# A nanobody against a mycobacterial sigma factor domain

How does a binder grip a surface that carries both kinds of charge and little hydrophobic area? This site, on an RNA polymerase sigma factor 70 region 4 type 2 domain-containing protein from Mycobacteriaceae, mixes acidic side chains, arginines and a few nonpolar residues across helices and a loop. Polar groups buried there give up water and need new partners.

The structures and outcomes here were all computed, and none was measured.

Target sequence: MVPSGGADQVKGALTQLSGRYRAMIYRSYYLGWTTAQIAADLGIDDDTVKGELHDALCALRAGLRSGAAQA

Starting nanobody: QVQLVESGGGLVQAGGSLRLSCAASGSTIRIYQMGWYRQAPGKQREVVATSSSRGKTTYADSVKGRFTISRDNDKNTVDLQMNNLKPEDTADYYCRAARLDSDGDVLSYWGQGTQVTVSS

In silico complex, binder last:
């Protein structure tokens, strides 16, 4: 499989996130859980999960733009 | 670090109304998901209503249209207005404050509860 510079950028941006945001992205995209499933697992409401995931994705997106500008 | 004290429980006849109040201390509730939960004898605790820190409310299907949760970040309280009460609403009612910590785990704080009894 050909290595991708995009994959390295994403991995770098993920490591720069707070643990809270990285954990939310992990649950959503690596584990493939819906926000309702995440909410049930954590014992919090779906709106809280949606808000946290949105903020986590915004932070990830900002890290990708910063890394791309430096590259 | 958050202490929650519920009040307003008591005995009420079916069809009646009751207002529960949850007073918080030790921290502002502004950053917390707040909720009311209930537990009838021999049953699991269930969610009744929630108020997110972002202003969204949710209700259990069994209480929609009858119960209203309201948050007051300035008074540091969350209330539950219960109308058209039914015997099946009889339970201990608990206030909960919840948020995610820096590691993404849930921090929860519970009050000691207030008893609501609805007689037929």

Numbering runs sequentially along each chain, without an antibody scheme. Each step changed the template, the best nanobody so far. Because changes came in threes, none can be credited or blamed alone.

## Step 1: S52N, T58N, S102N

In the nanobody's CDR2, Ser52 hydrogen-bonded to target Asp47, and Thr58 had no steady contact. Ser102 in CDR3 paired backbones with target Arg20. Predicted affinity improved over the start, and this variant became the template.

Asn52 bonded to both target Asp45 and Asp47, Asn58 grazed Asp45, and Asn102 kept the backbone pairing. The nanobody's Asp105 gained a salt bridge to target Arg27, while its Gln33 lost a bond to target Thr48. Asparagine's longer reach and amide donor probably suited the two carboxylates.

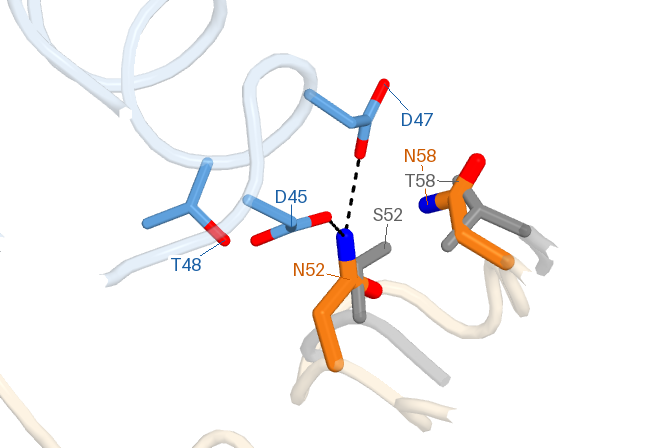
S52N and T58N beside target Asp45, Asp47 and Thr48, with old side chains gray, new ones orange and target residues blue. These views use one predicted model apiece and draw its polar contacts as dashes; the text counts only contacts that most of the models share.

## Step 2: N102R, G104Y, V106P

These CDR3 changes replaced Asn102 and Gly104, whose backbones bonded to target Arg20 and Arg27 respectively, and Val106, which lay against target Leu42 and Ile44. The set was predicted to be strongly unfavorable for binding.

No reliable pose emerged, leaving no new contacts to inspect. Tyrosine may have crowded the loop while proline restricted its backbone.

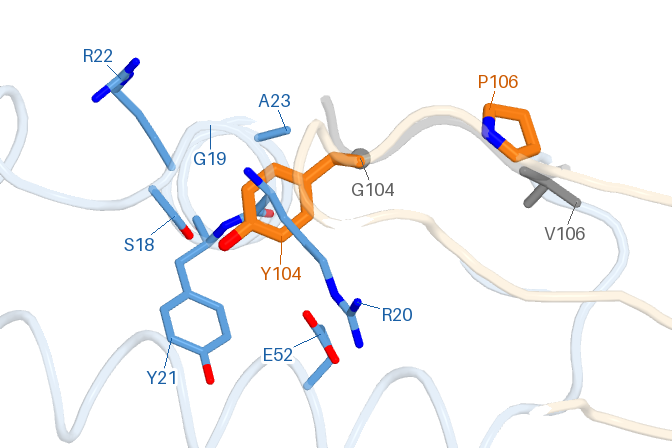
V106P and G104Y overlaid on the template's pose, near target Arg20, Tyr21 and Ala23.

## Step 3: R54G, D103Y, G104P

In the template, Arg54 formed a salt bridge with target Asp47, Asp103 brushed target Gly19, Arg20 and Ala23, and Gly104 bonded to target Arg27. The changes made for a much worse predicted binder.

Its placement was uncertain. Losing a positive charge beside the acidic patch and stiffening CDR3 were both plausible costs.

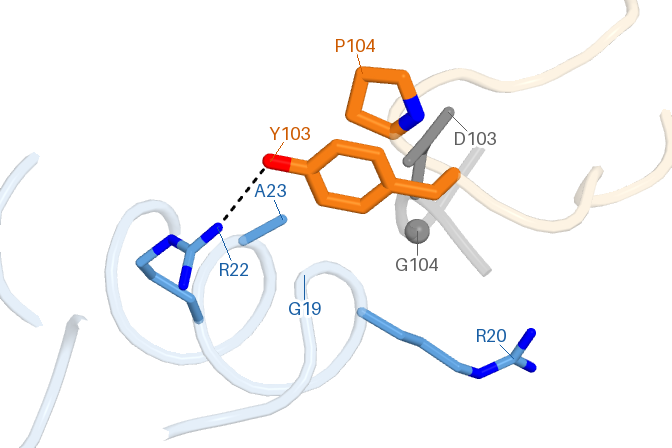
D103Y and G104P near target Gly19, Arg20 and Ala23.

## Step 4: N52S, R54K, V106L

Asn52 bonded to target Asp45 and Asp47, Arg54 paired with Asp47, and Val106 rested on target Leu42 and Ile44. Predicted affinity diminished versus the template.

Ser52 only skimmed target Thr48, Lys54 lay on target Gly51 and paired with Asp55, and Leu106 made only glancing contact. The nanobody's Gln33, Thr50 and Asn58 gained hydrogen bonds, but its Leu100 and Asp105 lost their bonds to target Arg20 and Arg27. Even these conservative changes apparently loosened CDR3.

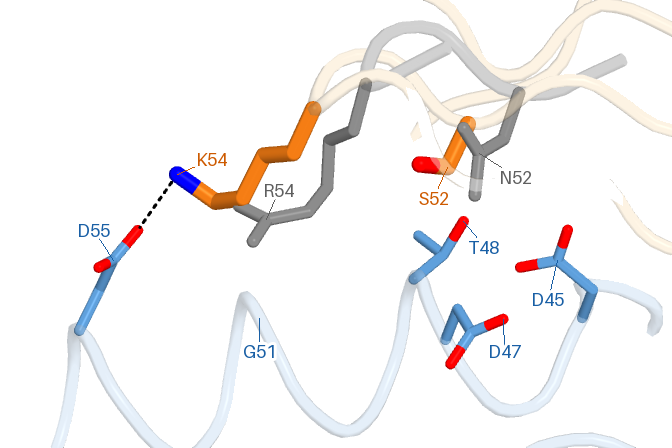
R54K and N52S near target Asp45, Asp47, Gly51 and Asp55.

## Step 5: N52F, K56N, D103L

Asn52 engaged target Asp45 and Asp47, Lys56 leaned on Asp47, and Asp103 lightly touched the target around Arg20. The combination was highly unfavorable for modelled binding.

The complex was too uncertain to interpret. Phenylalanine's side chain cannot donate a hydrogen bond, so it may have covered carboxylates without replacing their water.

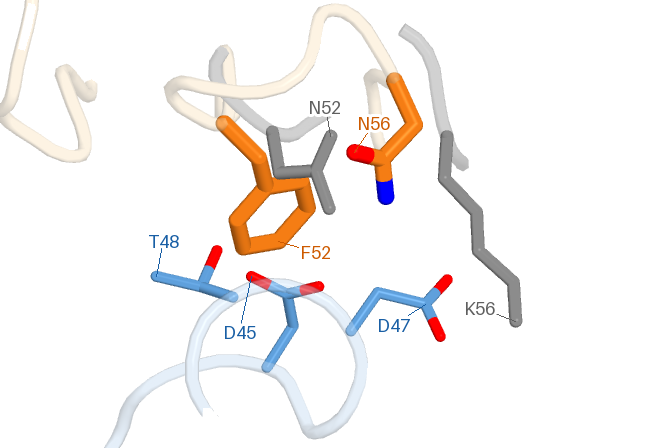
N52F and K56N beside target Asp45, Asp47 and Thr48.

## Step 6: N52I, N58Y, V106I

Asn52 bonded to target Asp45 and Asp47, Asn58 grazed Asp45, and Val106 covered target Leu42 and Ile44. The result was a far worse predicted binder.

No dependable pose was found. Isoleucine at 52 removed a donor, and the other two changes added bulk that may not have fitted.

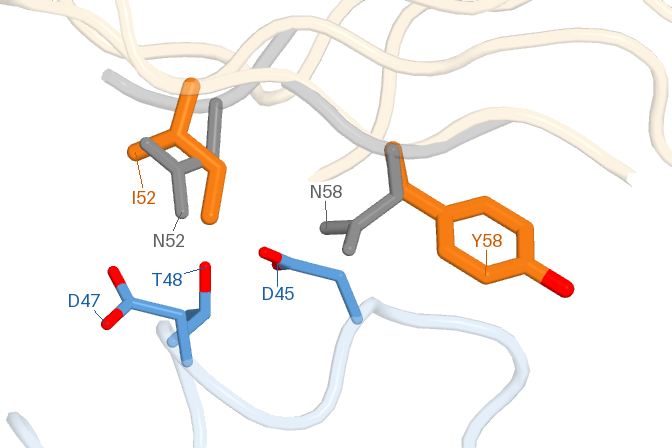
N52I and N58Y overlaid on the template's pose, near target Asp45, Asp47 and Thr48.

## Step 7: K56I, N58Y, G104W

Lys56 lay against target Asp47, Asn58 just reached target Asp45, and Gly104 bonded to target Arg27. Predicted affinity fell far below the template's.

The nanobody had no clear placement. Tryptophan could have denied CDR3 the close approach that glycine allowed, although the CDR2 changes might also have been responsible.

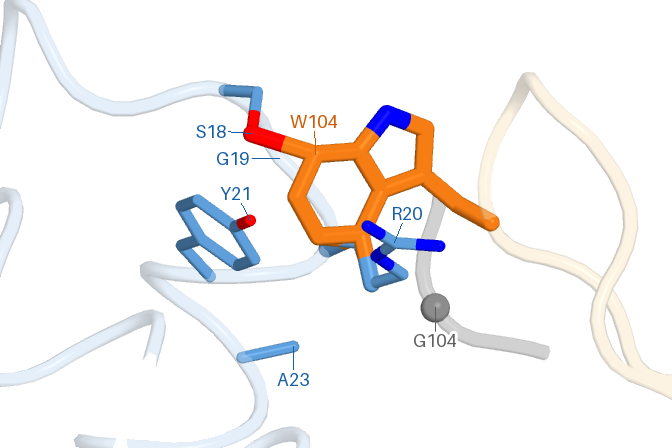
G104W near target Gly19, Arg20, Tyr21 and Ala23.

## Step 8: N52S, R54K, V106P

Asn52 and Arg54 again gave way at the target's acidic patch, as did Val106 at target Leu42 and Ile44. This set was computed to be very unfavorable for binding.

It gave no trustworthy pose and differed from step 4 only at position 106. Proline was therefore tolerated less well than leucine in this background, probably because it constrains the backbone and lacks an amide hydrogen.

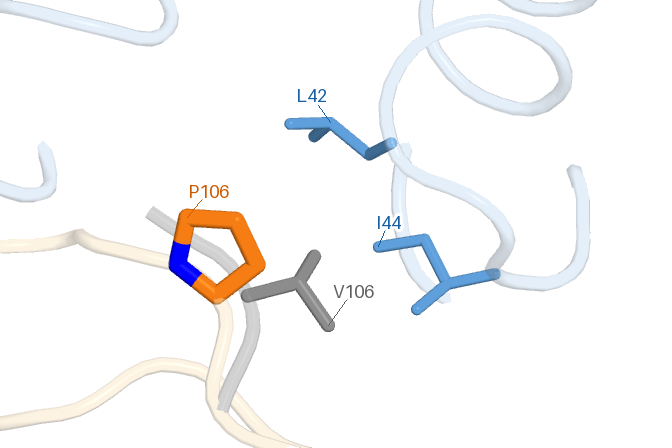
V106P overlaid on the template's pose, beside target Leu42 and Ile44.

## Step 9: N52E, R96P, N102H

Asn52 bonded to target Asp45 and Asp47, Arg96 in CDR3 to the backbone of target Gly43, and Asn102 to that of target Arg20. The changes made for a much poorer predicted binder.

The pose was unresolved. Glutamate would bring negative charge toward two aspartates, and proline could not supply arginine's hydrogen bond.

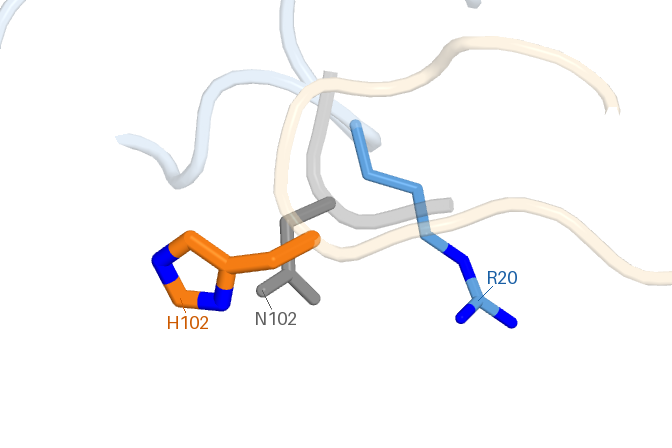
N102H overlaid on the template's pose, beside target Arg20.

## Step 10: R54H, R96P, N102R

Arg54 paired with target Asp47, while Arg96 and Asn102 bonded to the target backbone at Gly43 and Arg20. Modelled affinity dropped steeply.

No convincing complex formed. Histidine, shorter and mostly neutral, was probably a poor substitute in a salt bridge, and Arg102 may have been repelled by target Arg20.

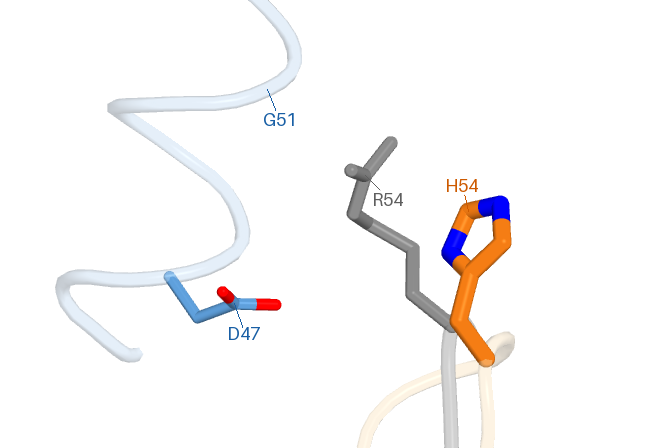
R54H overlaid on the template's pose, near target Asp47 and Gly51.

## Step 11: N52S, R96I, G104P

Asn52 bonded to target Asp45 and Asp47, Arg96 to target Gly43, and Gly104 to target Arg27. The trio was markedly unfavorable for predicted binding.

The pose was again uncertain. Isoleucine offered no side-chain donor for the Gly43 backbone, and proline may have reshaped CDR3.

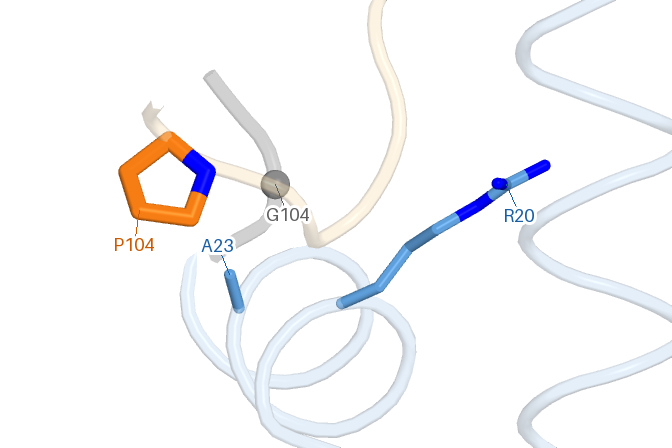
G104P overlaid on the template's pose, near target Arg20 and Ala23.

## Step 12: N52S, N102S, D103S

Asn52, bonded to target Asp45 and Asp47, and Asn102, paired with target Arg20, reverted to serine. Asp103 only skirted the target near Arg20. Together the changes made for a worse predicted binder.

Ser52 merely brushed target Thr48, while Ser102 and Ser103 kept their predecessors' contacts. The nanobody's Gln33, Thr50 and Arg54 gained polar partners, but its Leu100 and Asp105 lost their bonds to target Arg20 and Arg27. Step 4 shared both N52S and these losses, suggesting that position 52 influenced how the whole nanobody sat.

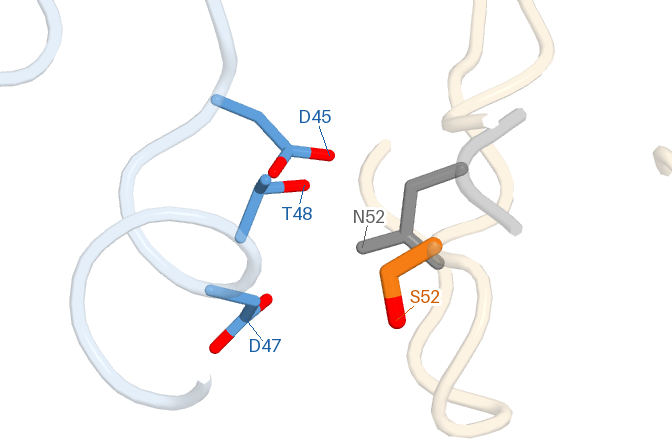
N52S beside target Asp45, Asp47 and Thr48.

## Step 13: T28S, K56Y, D101N

Thr28 in CDR1 had no steady contact, Lys56 rested on target Asp47, and Asp101 in CDR3 grazed target Arg20. Predicted affinity improved, and all three changes entered the template.

Ser28 stayed clear, Asn101 still grazed Arg20, and Tyr56 lay against Asp47. The nanobody's Asn52 traded the aspartates for target Thr48, its Gln33 also bonded to Thr48, and its Thr50 and Asn58 bonded to target Asp45. Tyrosine's broad ring may have supported this rearranged network.

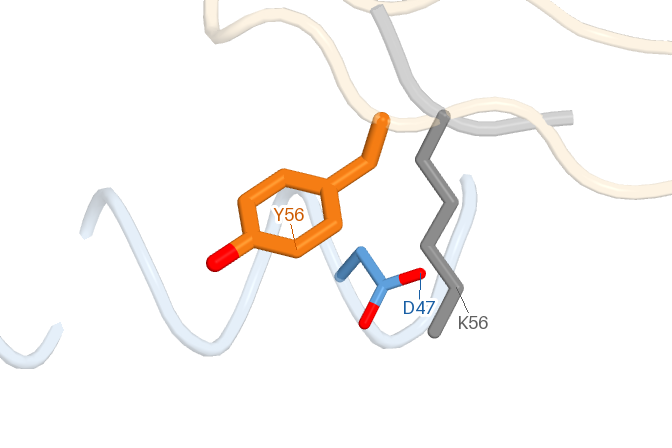
K56Y beside target Asp47.

## Step 14: N52I, Y56D, G104R

Asn52 now bonded to target Thr48, Tyr56 covered target Asp47, and Gly104 still bonded to target Arg27. The set was predicted to be strongly unfavorable for binding.

No reliable pose remained. Repulsion was a plausible cause, with aspartate introduced beside Asp47 and arginine near Arg27.

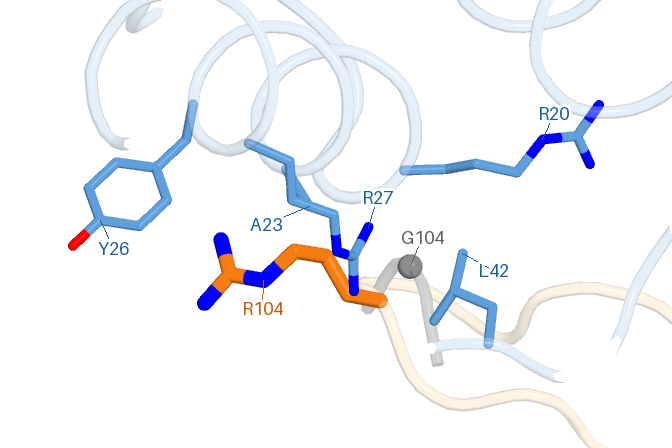
G104R overlaid on the template's pose, near target Arg20, Ala23 and Arg27.

## Step 15: N52T, R54Y, R96K

Asn52 bonded to target Thr48 and Arg96 to target Gly43. Arg54 now lay over target Gly51 and paired with Glu52 and Asp55, despite the nearby positive charge of Arg20. The changes made for a far worse predicted binder.

Its placement was unclear. Tyrosine could not replace the two salt bridges, and lysine may have lacked arginine's bonding geometry.

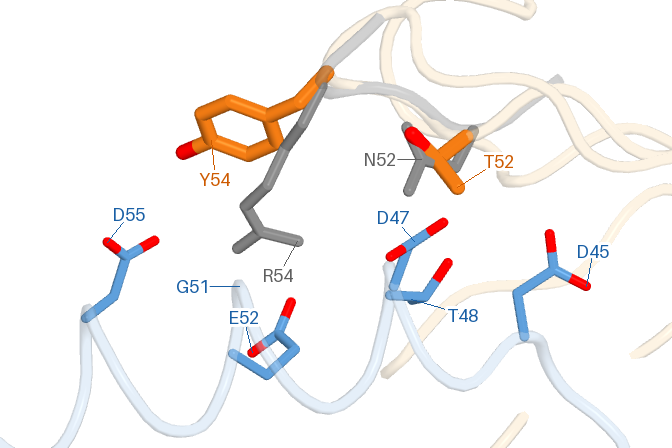
R54Y and N52T overlaid on the template's pose, near target Thr48, Glu52 and Asp55.

## Step 16: N58D, D105E, V106I

Asn58 bonded to target Asp45 and Asp47, Asp105 now only grazed target Arg27, and Val106 sat on target Leu42 and Ile44. Computed affinity diminished sharply.

There was no dependable pose. Although every change looked mild, N58D turned a donor into a negative charge facing two carboxylates, a likely liability.

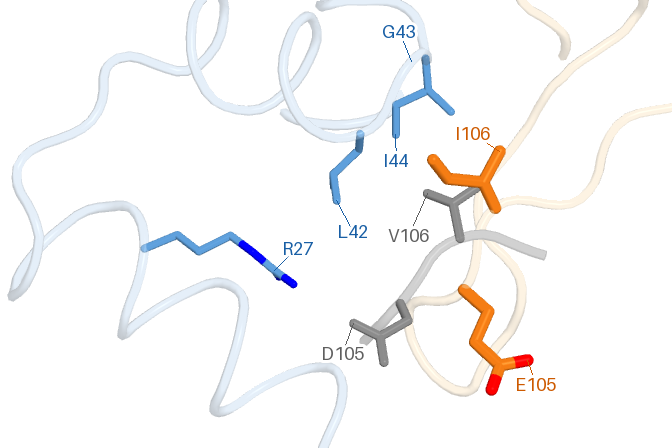
V106I and D105E near target Arg27, Leu42 and Ile44.

## Step 17: Y56G, N101I, G104L

Tyr56 lay on target Asp47, Asn101 brushed target Arg20, and Gly104 bonded to target Arg27. The combination was very unfavorable for modelled binding.

The complex was poorly defined. Removing the ring probably cost contact area, and leucine may have crowded the space beside Gly104.

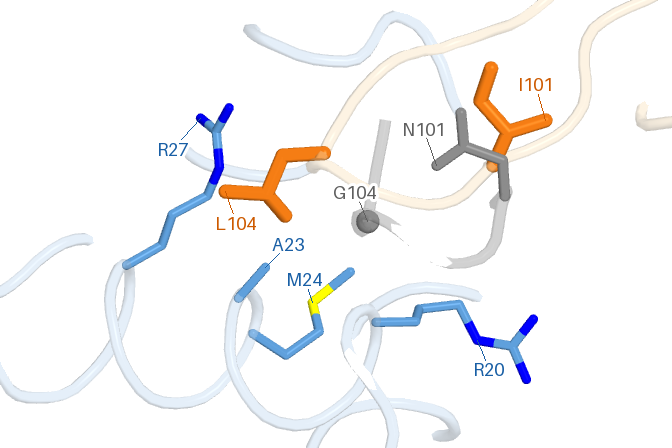
G104L and N101I near target Arg20, Ala23, Met24 and Arg27.

## Step 18: R30S, D103S, S108D

Arg30 in CDR1 and Ser108 in CDR3 had no steady contacts, and Asp103 only skimmed target Gly19, Arg20 and Ala23. The changes made for a better predicted binder and were kept.

The new residues touched no more than the old ones, but the nanobody's Asp105 regained its salt bridge to target Arg27. Altered charge or loop shape may have helped, though direct contacts do not explain the gain.

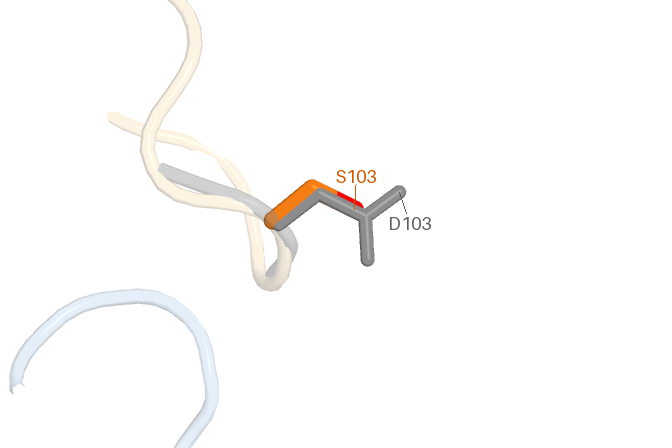
D103S, with no target residue close enough to be drawn.

## What the target wants from a binder

The best design combined steps 1, 13 and 18. It was predicted to bind far better than the start, with moderate confidence in its interface.

Final nanobody: QVQLVESGGGLVQAGGSLRLSCAASGSSISIYQMGWYRQAPGKQREVVATSNSRGYTNYADSVKGRFTISRDNDKNTVDLQMNNLKPEDTADYYCRAARLNNSGDVLDYWGQGTQVTVSS

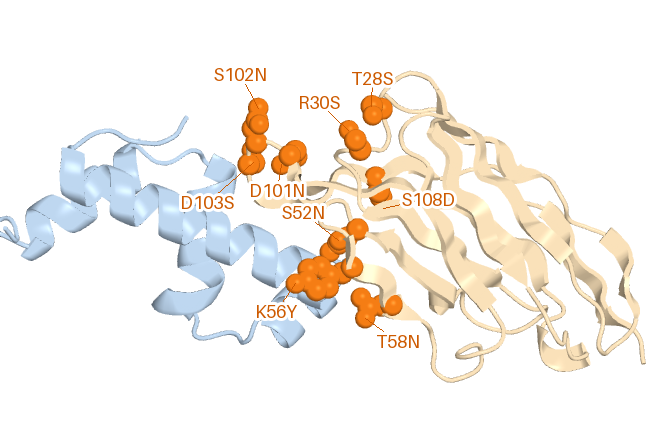
The whole final complex, with the target pale blue, the nanobody pale orange and side chains that differ from the start as orange spheres.

The predictions favor neutral hydrogen-bond donors facing target Asp45, Asp47 and Thr48, supplied by the nanobody's Gln33, Thr50, Asn52 and Asn58, with its Tyr56 lying against Asp47. They favor complementary charges on either side: Arg54 for target Glu52 and Asp55, and Asp105 for target Arg27.

In CDR3, they favor Leu100 and a compact Val106 over the patch around target Ile44, and Arg96 reaching the backbone of target Gly43. The backbones of Asn102 and Gly104 should stay able to bond to target Arg20 and Arg27.

They argue against acidic residues at nanobody positions 52, 56 and 58, nonpolar ones at 52, prolines in CDR3, and replacing Arg54, Arg96, Gly104 or Val106. These warnings rest on grouped changes, so each remains an inference.